# Side-chain chemistry at a nanobody interface with a HicA family toxin

A surface that mixes acidic and basic side chains poses an awkward problem for a binder: a charge placed to pair with one neighbour may be repelled by the next, and polar groups give up water when they are covered. The site examined here combined such a mixture with an accessible tryptophan and several loop segments. It belonged to the HicA family toxin of a toxin-antitoxin system from Anaerococcus, and the binder was a nanobody (VHH) of 112 residues. All structures and effects on binding were computed predictions, not measurements.

Target sequence: MTNDTIYGTIIAGGEKYLTKKDKLIKKMKTNPNNISPDEIEKVLEWEGFERRKSNAGSHKVFKRKSDGKVFNLVLARNPVKKYQVEDLLKILDGED

Starting design: EVQLVESGGGLVQAGGSLRLSCVASGIGADLNRAAWYRQPPGNERDWVATINKKRTNYADSVKGRFTVSRDNAKNTLYLQMNSLEPEDTATYYCWDFRHSIWGQGTLVTVSS

A model of the two together, with the target as the first chain:
């Protein structure tokens, strides 16, 4: 039985309650080759990452103040390469 | 839908203390992973503290003065603010990581 998972909370009647973030993370896990840069950025923002003001042209750099973690988003690809999705998912796994 | 309501703000003299509350309500509300942010007048929202199931983290500017805690039975997050300084003047916001929502904020004004 699943309680308080990153993917949802069980509600009355056995249905799974999923937030917008839960749904997007589920998409990243099930279809990691079809994730846009915008979808990555949304999750990063929801996770407390802030874009650094100075970027190196081909990348956006995000940093989270709470733990100092850094994420580099390569701008040249849509959808993003699978490894970038997997890197984000590793960060998310450490939060729950 | 989840709603967050902050309270406990007000006017306090430097050196004083305040305790802020953030109450979460609605289906799926829990605050297992949440944060406090603040927005000083004329400035952008800035991170103050984060709490999850494992630990708490604080911005350097508030370490030793602020303490975050959670009462799971009441779905309430607290921010105890001690030794307040004028630079702590801001609207304080609660953030729910799971639902990606903010409260409406509570104003703290610290006079010198």
């Amino acid at each position: 039985m699943t309680n308080d998972t990153i993917y949802g909370t069980i509600i009355a009647g056995g249905e799974k309650y999923l937030t917008k973030k839960d749904k997007l993370i589920k998409k990243m896990k099930t279809n990691p080759n079809n994730i846009s840069p915008d979808e990555i950025e949304k999750v990063l923002e929801w996770e407390g990452f802030e874009r650094r003001k100075s970027n190196a042209g081909s990348h956006k750099v995000f940093k989270r103040k709470s733990d100092g973690k850094v994420f580099n988003l390569v701008l040249a690809r849509n959808p993003v390469k699978k490894y970038q999705v997997e890197d984000l998912l590793k960060i998310l796994d450490g939060e729950d | 839908e989840v709603q967050l309501v902050e309270s406990g703000g007000g006017l306090v003299q430097a050196g004083g203390s305040l305790r802020l509350s953030c109450v979460a309500s609605g289906i799926g509300a829990d605050l297992n992973r949440a944060a406090w942010y603040r927005q000083p007048p004329g400035n952008e929202r800035d991170w103050v503290a984060t709490i999850n199931k494992k630990r708490t983290n604080y911005a350097d500017s508030v370490k030793g003065r602020f303490t975050v805690s959670r009462d799971n039975a009441k779905n309430t997050l607290y921010l105890q603010m001690n030794s307040l300084e004028p630079e702590d003047t801001a609207t304080y916001y609660c953030w729910d990581f799971r639902h990606s929502i903010w409260g409406q904020g509570t104003l703290v004004t610290v006079s010198s």

Residues were numbered sequentially along each chain, without an antibody numbering scheme. Each variant was made from the best design so far, the incumbent, and compared with it.

In the starting model, binder Arg33, in the first complementarity-determining region (CDR1), sat among the target's Lys21, Glu47, Arg64 and Glu95. CDR3 spanned a region that included target Tyr17, Thr19, Lys21 and Trp46. From the binder's framework, Asp46 formed a salt bridge with target Lys65, and Trp47 lay against target Lys65 and Ser66.

## The CDR loops and the mixed-charge patch

The CDR1 substitution p.Arg33Lys made predicted binding far weaker. Arg33 had formed salt bridges with target Glu47 and Glu95 and rested against the latter, despite the nearby positive charges of target Lys21 and Arg64. With lysine, the binder could not be placed reliably on the target. Because the charge was conserved, the result suggested that arginine's reach and broad guanidinium group mattered for engaging the glutamates together.

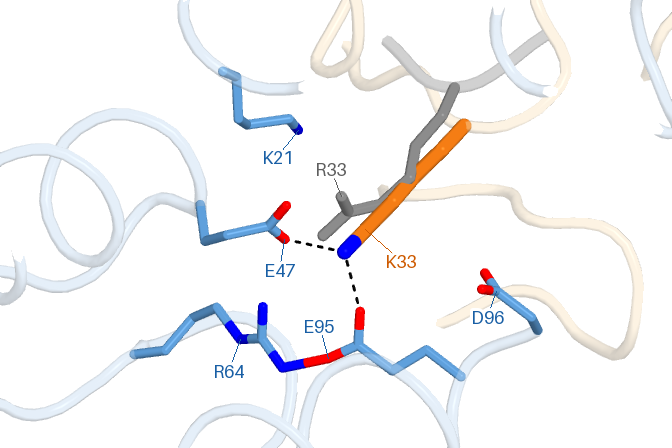
Close-up of p.Arg33Lys, with the old side chain in gray, the new one in orange, and target residues including Lys21, Glu47, Arg64 and Glu95 in blue. The close-ups each come from a single predicted structure, whose polar contacts are dashed; the text follows the consensus of the predictions, so the two can differ.

In CDR3, p.Arg98Lys ranked far worse than the incumbent. The arginine had donated a hydrogen bond to the backbone of target Gly8, while its own backbone bonded to target Thr19. No dependable binding geometry emerged for the variant. Lysine retains the same main-chain atoms, so its shorter side chain and different arrangement of donors were the likelier cause.

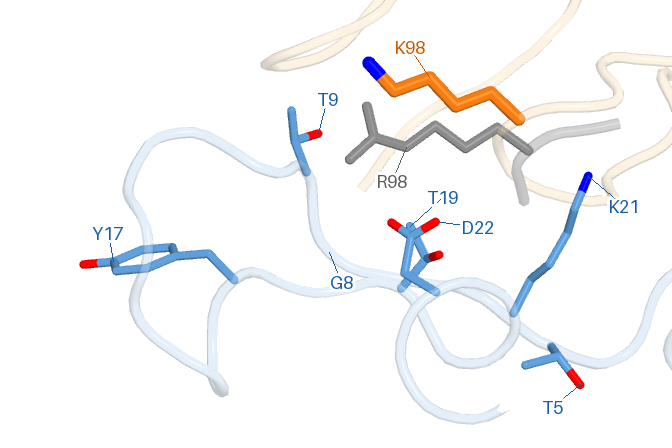
The site of p.Arg98Lys, with target Gly8, Tyr17, Thr19 and Asp22.

Predicted binding was far weaker with p.Arg33Thr in CDR1. The binder's position became uncertain, leaving no new contacts to interpret. Threonine is short, neutral and branched near the backbone, and presumably could not replace the salt bridges to target Glu47 and Glu95.

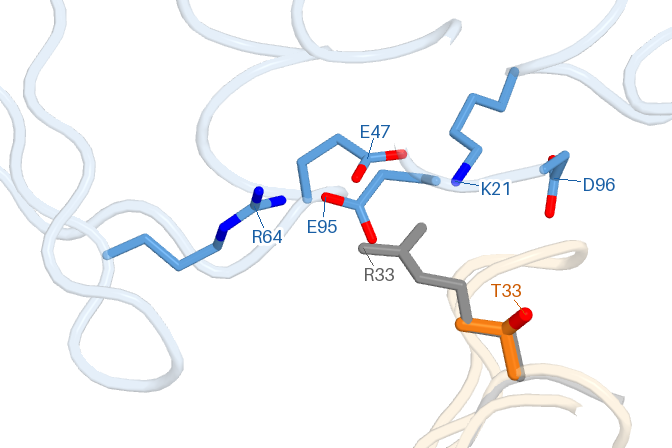
The p.Arg33Thr variant laid onto the incumbent's pose, near target Lys21, Glu47, Arg64 and Glu95.

A variant spanning CDR1 and CDR2, p.Gly28Ile + p.Arg55Asn, ranked far worse. Binder Gly28 had only grazed target Tyr17, and binder Arg55 had made no persistent contact, yet the variant lacked a well-defined bound arrangement. The contacts did not explain this loss. Replacing glycine can restrict a loop's conformation, but neither substitution was examined alone.

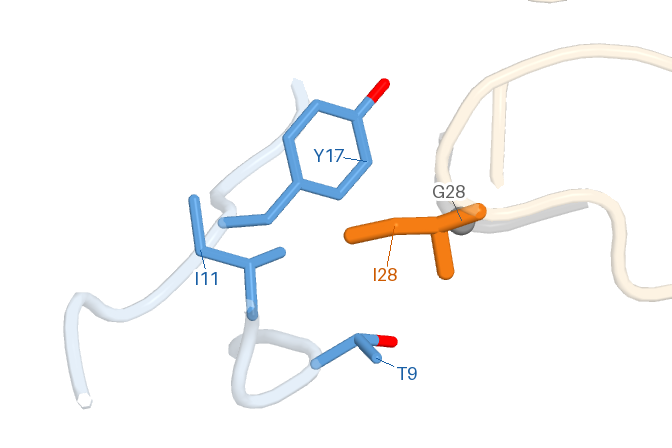
The p.Gly28Ile substitution superposed on the incumbent's pose, with target Thr9, Ile11 and Tyr17.

Combining CDR1 and CDR3 changes in p.Asn32Glu + p.Phe97Ile gave far weaker predicted binding. Binder Asn32 had no stable partner, whereas Phe97 had lain against target Glu47 and hydrogen-bonded through its backbone to target Lys21. The new complex was too uncertain to describe. Loss of the flat ring, the added negative charge, or both could have been responsible.

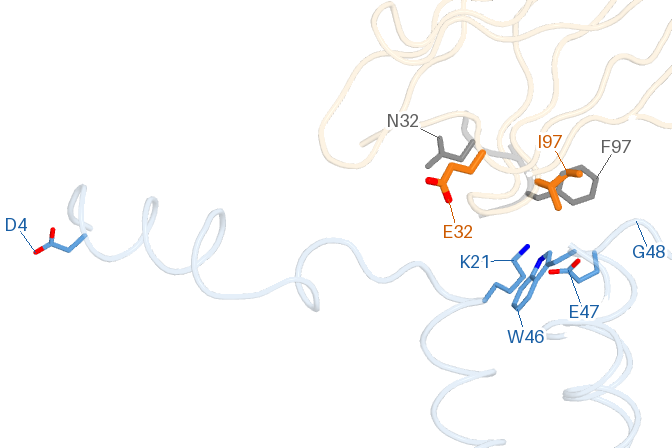
Close-up of p.Asn32Glu + p.Phe97Ile, showing target Lys21, Trp46, Glu47 and Gly48.

The CDR1 variant p.Arg33Asn ranked far worse, and the starting design remained the incumbent. No trustworthy pose was obtained. Asparagine can donate hydrogen bonds, but it probably lacked both the length and the charge with which arginine had engaged target Glu47 and Glu95.

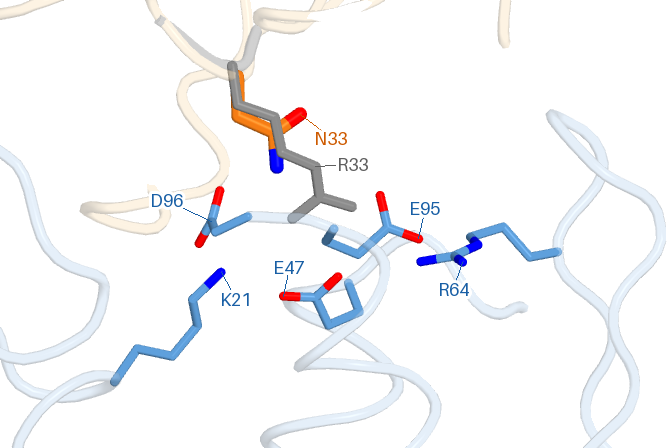
The p.Arg33Asn variant overlaid on the incumbent's pose, beside target Lys21, Glu47, Arg64 and Glu95.

## CDR2 and the target loop at Ser66

With p.Thr50Phe in CDR2, predicted binding was stronger, and this variant became the incumbent. Threonine had made only marginal contact with target Ser66, whereas the phenyl ring packed against it. Binder Asn57 also gained a hydrogen bond to the backbone of the same serine. The larger side chain appeared to fill space beside the target loop and help seat CDR2 against it.

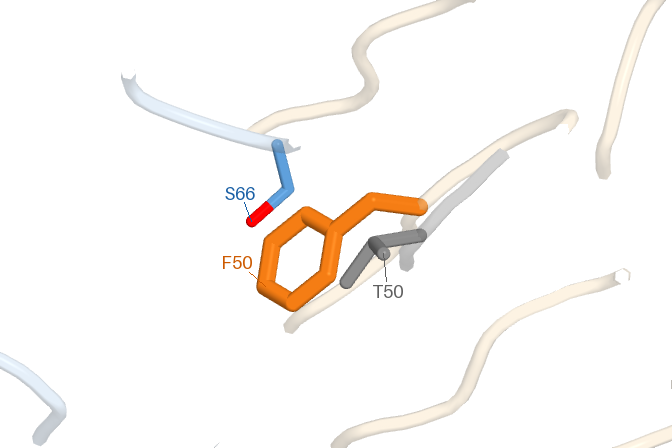
Binder substitution p.Thr50Phe next to target Ser66.

Also in CDR2, p.Asn57Thr ranked about the same as the incumbent and was not retained. Threonine made a hydrogen bond to the backbone of target Ser66, as asparagine had. The position seemed to accept differently shaped polar side chains that could supply this bond.

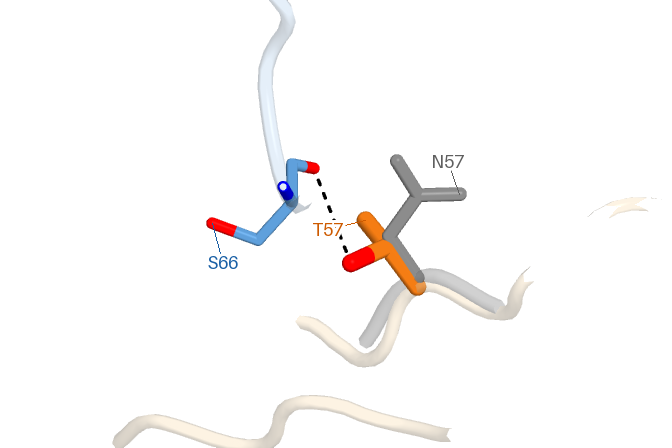
View of p.Asn57Thr with target Ser66.

## CDR3, CDR1 and the surface around target Trp46

The paired CDR3 substitutions p.Trp95Leu + p.Arg98Thr left predicted binding far weaker. In the incumbent, binder Trp95 rested on target Trp46, and binder Arg98 by then formed a salt bridge with target Asp22. The variant had no reliable placement. It removed an aromatic surface and a positive charge together, so their contributions could not be separated.

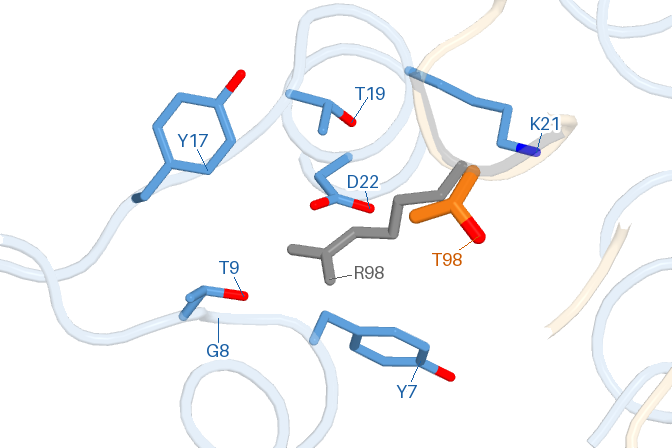
The p.Arg98Thr substitution laid onto the incumbent's pose, with target Gly8, Thr19, Lys21 and Asp22.

Predicted binding was essentially unchanged by p.Ile27Thr in CDR1, and the incumbent was kept. Isoleucine had packed against target Ile11, while threonine made no lasting contact with the target. That hydrophobic contact therefore seemed to contribute little.

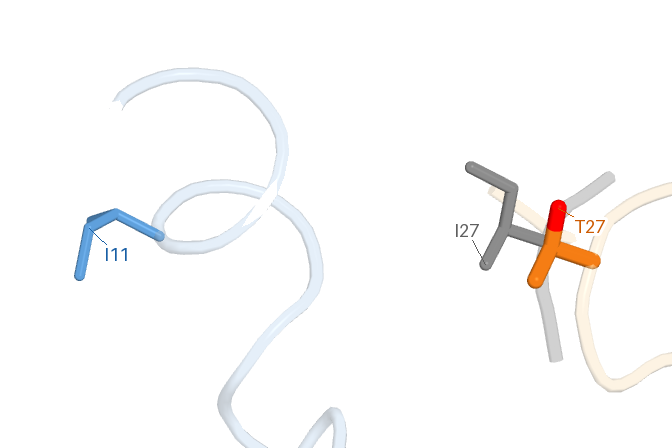
Binder substitution p.Ile27Thr and target Ile11.

Introduced into the incumbent carrying Phe50, p.Arg33Asn ranked far worse. Binder Arg33 had still been paired with target Glu47 and Glu95, and its replacement again left the complex poorly defined. The added CDR2 contacts apparently could not compensate for losing this arginine.

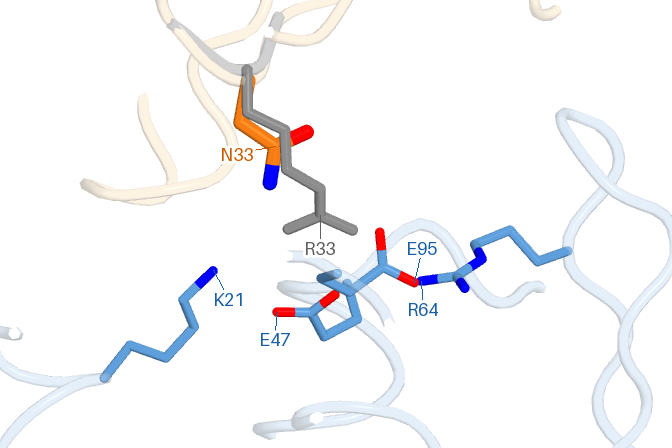
The p.Arg33Asn variant superposed on the incumbent's pose, among target Lys21, Glu47, Arg64 and Glu95.

The CDR3 variant p.Trp95Tyr ranked better and became the incumbent. Where the binder's tryptophan had packed against target Trp46, tyrosine formed a hydrogen bond to that residue's backbone. Tyrosine holds a hydroxyl at the tip of a smaller aromatic ring, and this directed polar interaction may have suited the site better than tryptophan's bulk.

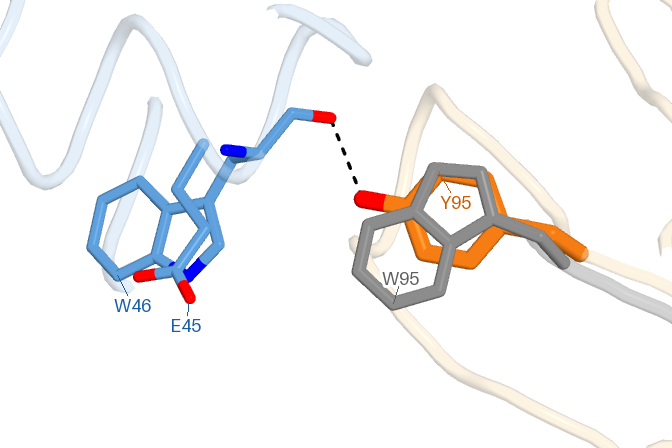
Close-up of p.Trp95Tyr beside target Glu45 and Trp46.

Predicted binding was stronger with p.Asn57Thr + p.Ser100Ala, in CDR2 and CDR3, and both substitutions were carried forward. The binder shifted on the target, although Thr57 kept the hydrogen bond to the backbone of target Ser66, and Ala100 lay against target Trp46 as serine had. A methyl group may suit an aromatic neighbour better than a hydroxyl that must shed water. The earlier neutral result for p.Asn57Thr pointed toward alanine as the source of the gain, but that comparison came from a different incumbent and did not settle the matter.

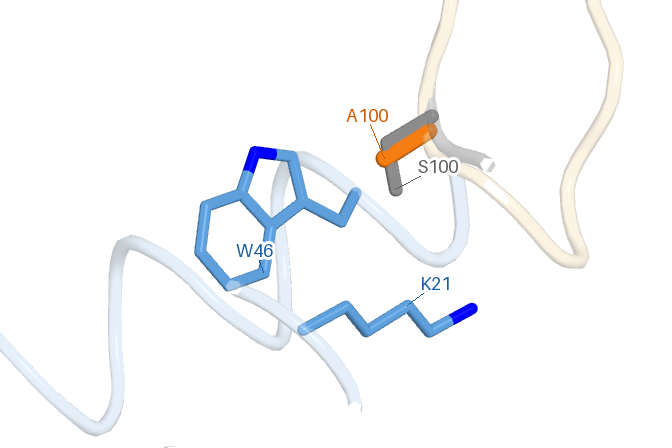
The p.Ser100Ala substitution with target Lys21 and Trp46.

At the same CDR3 position, p.Ala100Leu ranked worse. Leucine maintained contact with target Trp46 and also reached target Lys20 and Lys21, but the pose moved and binder Arg98 lost its salt bridge to target Asp22. The extra bulk probably displaced the loop, at a cost that the wider contact did not repay.

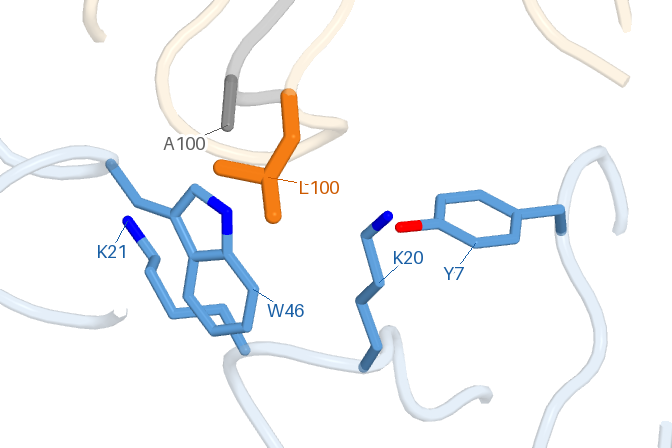
View of p.Ala100Leu among target Tyr7, Lys20, Lys21 and Trp46.

## The surroundings of target Glu47

The CDR3 substitution p.Phe97Asn produced far weaker predicted binding. The hydrogen bond from its backbone to target Lys21 survived, but packing against target Glu47 disappeared and the binder changed position. Binder Arg33 was no longer close to the like charge of target Arg64, yet any relief from repulsion was insufficient. This single substitution suggested that the ring's packing surface mattered in its own right.

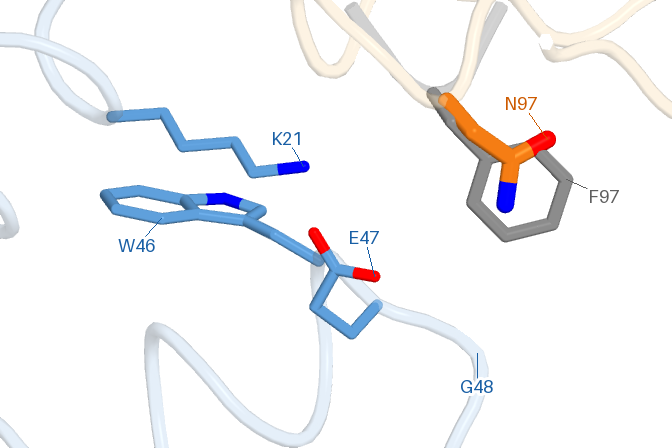
The site of p.Phe97Asn, showing target Lys21, Trp46, Glu47 and Gly48.

Within CDR3, p.Phe97His + p.His99Ile ranked worse than the incumbent. Binder His97 preserved the backbone bond to target Lys21 and the contact with target Glu47, and added a hydrogen bond to the backbone of target Trp46. Binder Ile99 packed against target Thr19, where histidine had by then only brushed target Tyr17 and Thr19. However, the pose altered and the salt bridge from binder Arg98 to target Asp22 was lost. That loss may have outweighed the local gains, although neither substitution could be singled out.

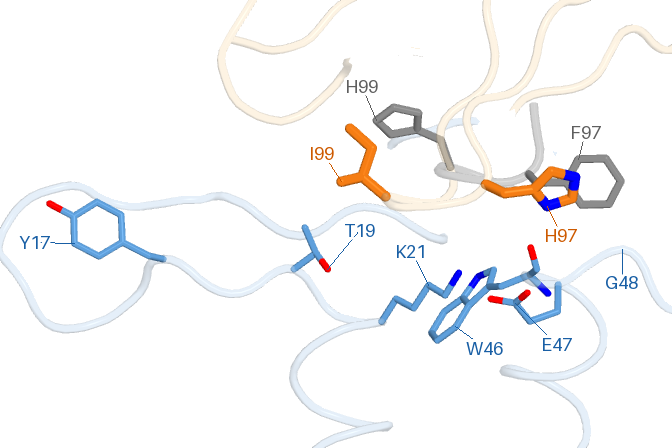
Close-up of p.Phe97His + p.His99Ile with target Tyr17, Thr19, Lys21, Trp46 and Glu47.

In CDR1, p.Arg33Tyr weakened predicted binding. Tyrosine hydrogen-bonded to target Glu47 and lay against target Glu47, Asp93 and Gly94, but arginine's salt bridges were gone. The binder also moved, separating its Arg98 from target Asp22. A long, neutral side chain appeared able to reach this patch without matching arginine's charge pairing. The penalty was milder than for earlier replacements of Arg33, though the incumbent also differed.

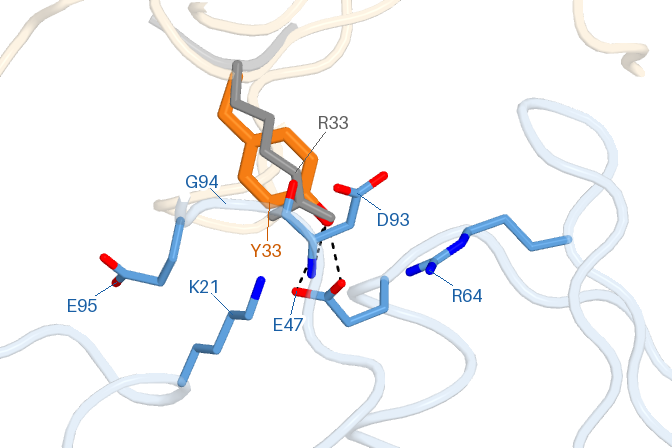
Binder substitution p.Arg33Tyr near target Glu47, Asp93, Gly94 and Glu95.

## The backbone of target Ser66

The CDR2 variant p.Thr57Ser ranked about level with the incumbent and was not adopted. Serine preserved the hydrogen bond to the backbone of target Ser66, and in a shifted pose binder Arg55 gained a bond to that backbone too. Threonine's methyl group thus seemed dispensable, and the additional bond brought no evident benefit.

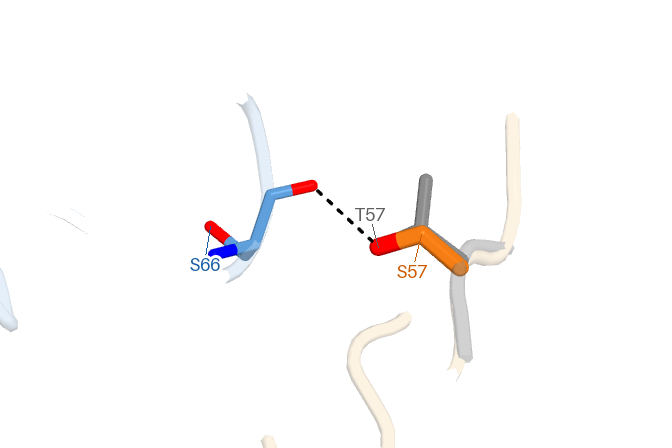
View of p.Thr57Ser beside target Ser66.

## The interface as a whole

The best design carried p.Thr50Phe + p.Asn57Thr + p.Trp95Tyr + p.Ser100Ala. It ranked far better than the starting design, and its interface was predicted with confidence.

Final design: EVQLVESGGGLVQAGGSLRLSCVASGIGADLNRAAWYRQPPGNERDWVAFINKKRTTYADSVKGRFTVSRDNAKNTLYLQMNSLEPEDTATYYCYDFRHAIWGQGTLVTVSS

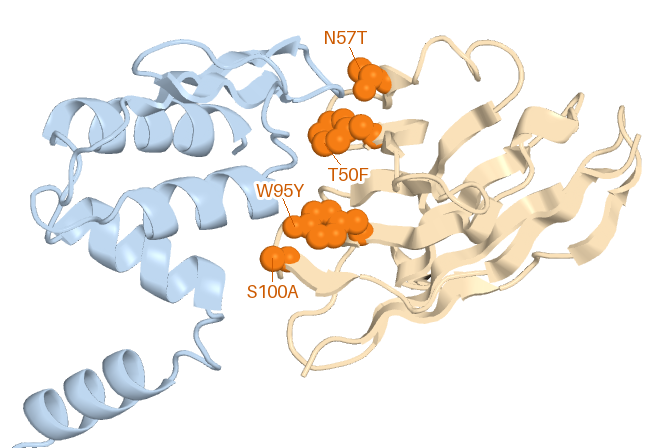
The whole final complex, with the target in pale blue, the binder in pale orange, and side chains that differ from the start as orange spheres.

The predictions favored arginine at binder position 33, bridging target Glu47 and Glu95, and at position 98, paired in the final model with target Asp22. Elsewhere in CDR3 they favored phenylalanine at 97 against target Glu47, tyrosine at 95 bonding to the backbone of target Trp46, and a small residue such as alanine at 100. At target Ser66, they preferred phenylalanine to threonine at binder position 50 and accepted asparagine, threonine or serine as a hydrogen-bonding partner at 57. The binder's framework residues Asp46 and Trp47 retained their contacts with the same target loop, although Asp46 ended up near the like charge of target Glu50; neither framework position was varied.

The changes to avoid, according to the predictions, were replacing either interface arginine, even with lysine, removing the ring at binder position 97, and adding leucine-sized bulk at 100. New local contacts did not strengthen predicted binding in any variant that also lost the salt bridge between binder Arg98 and target Asp22.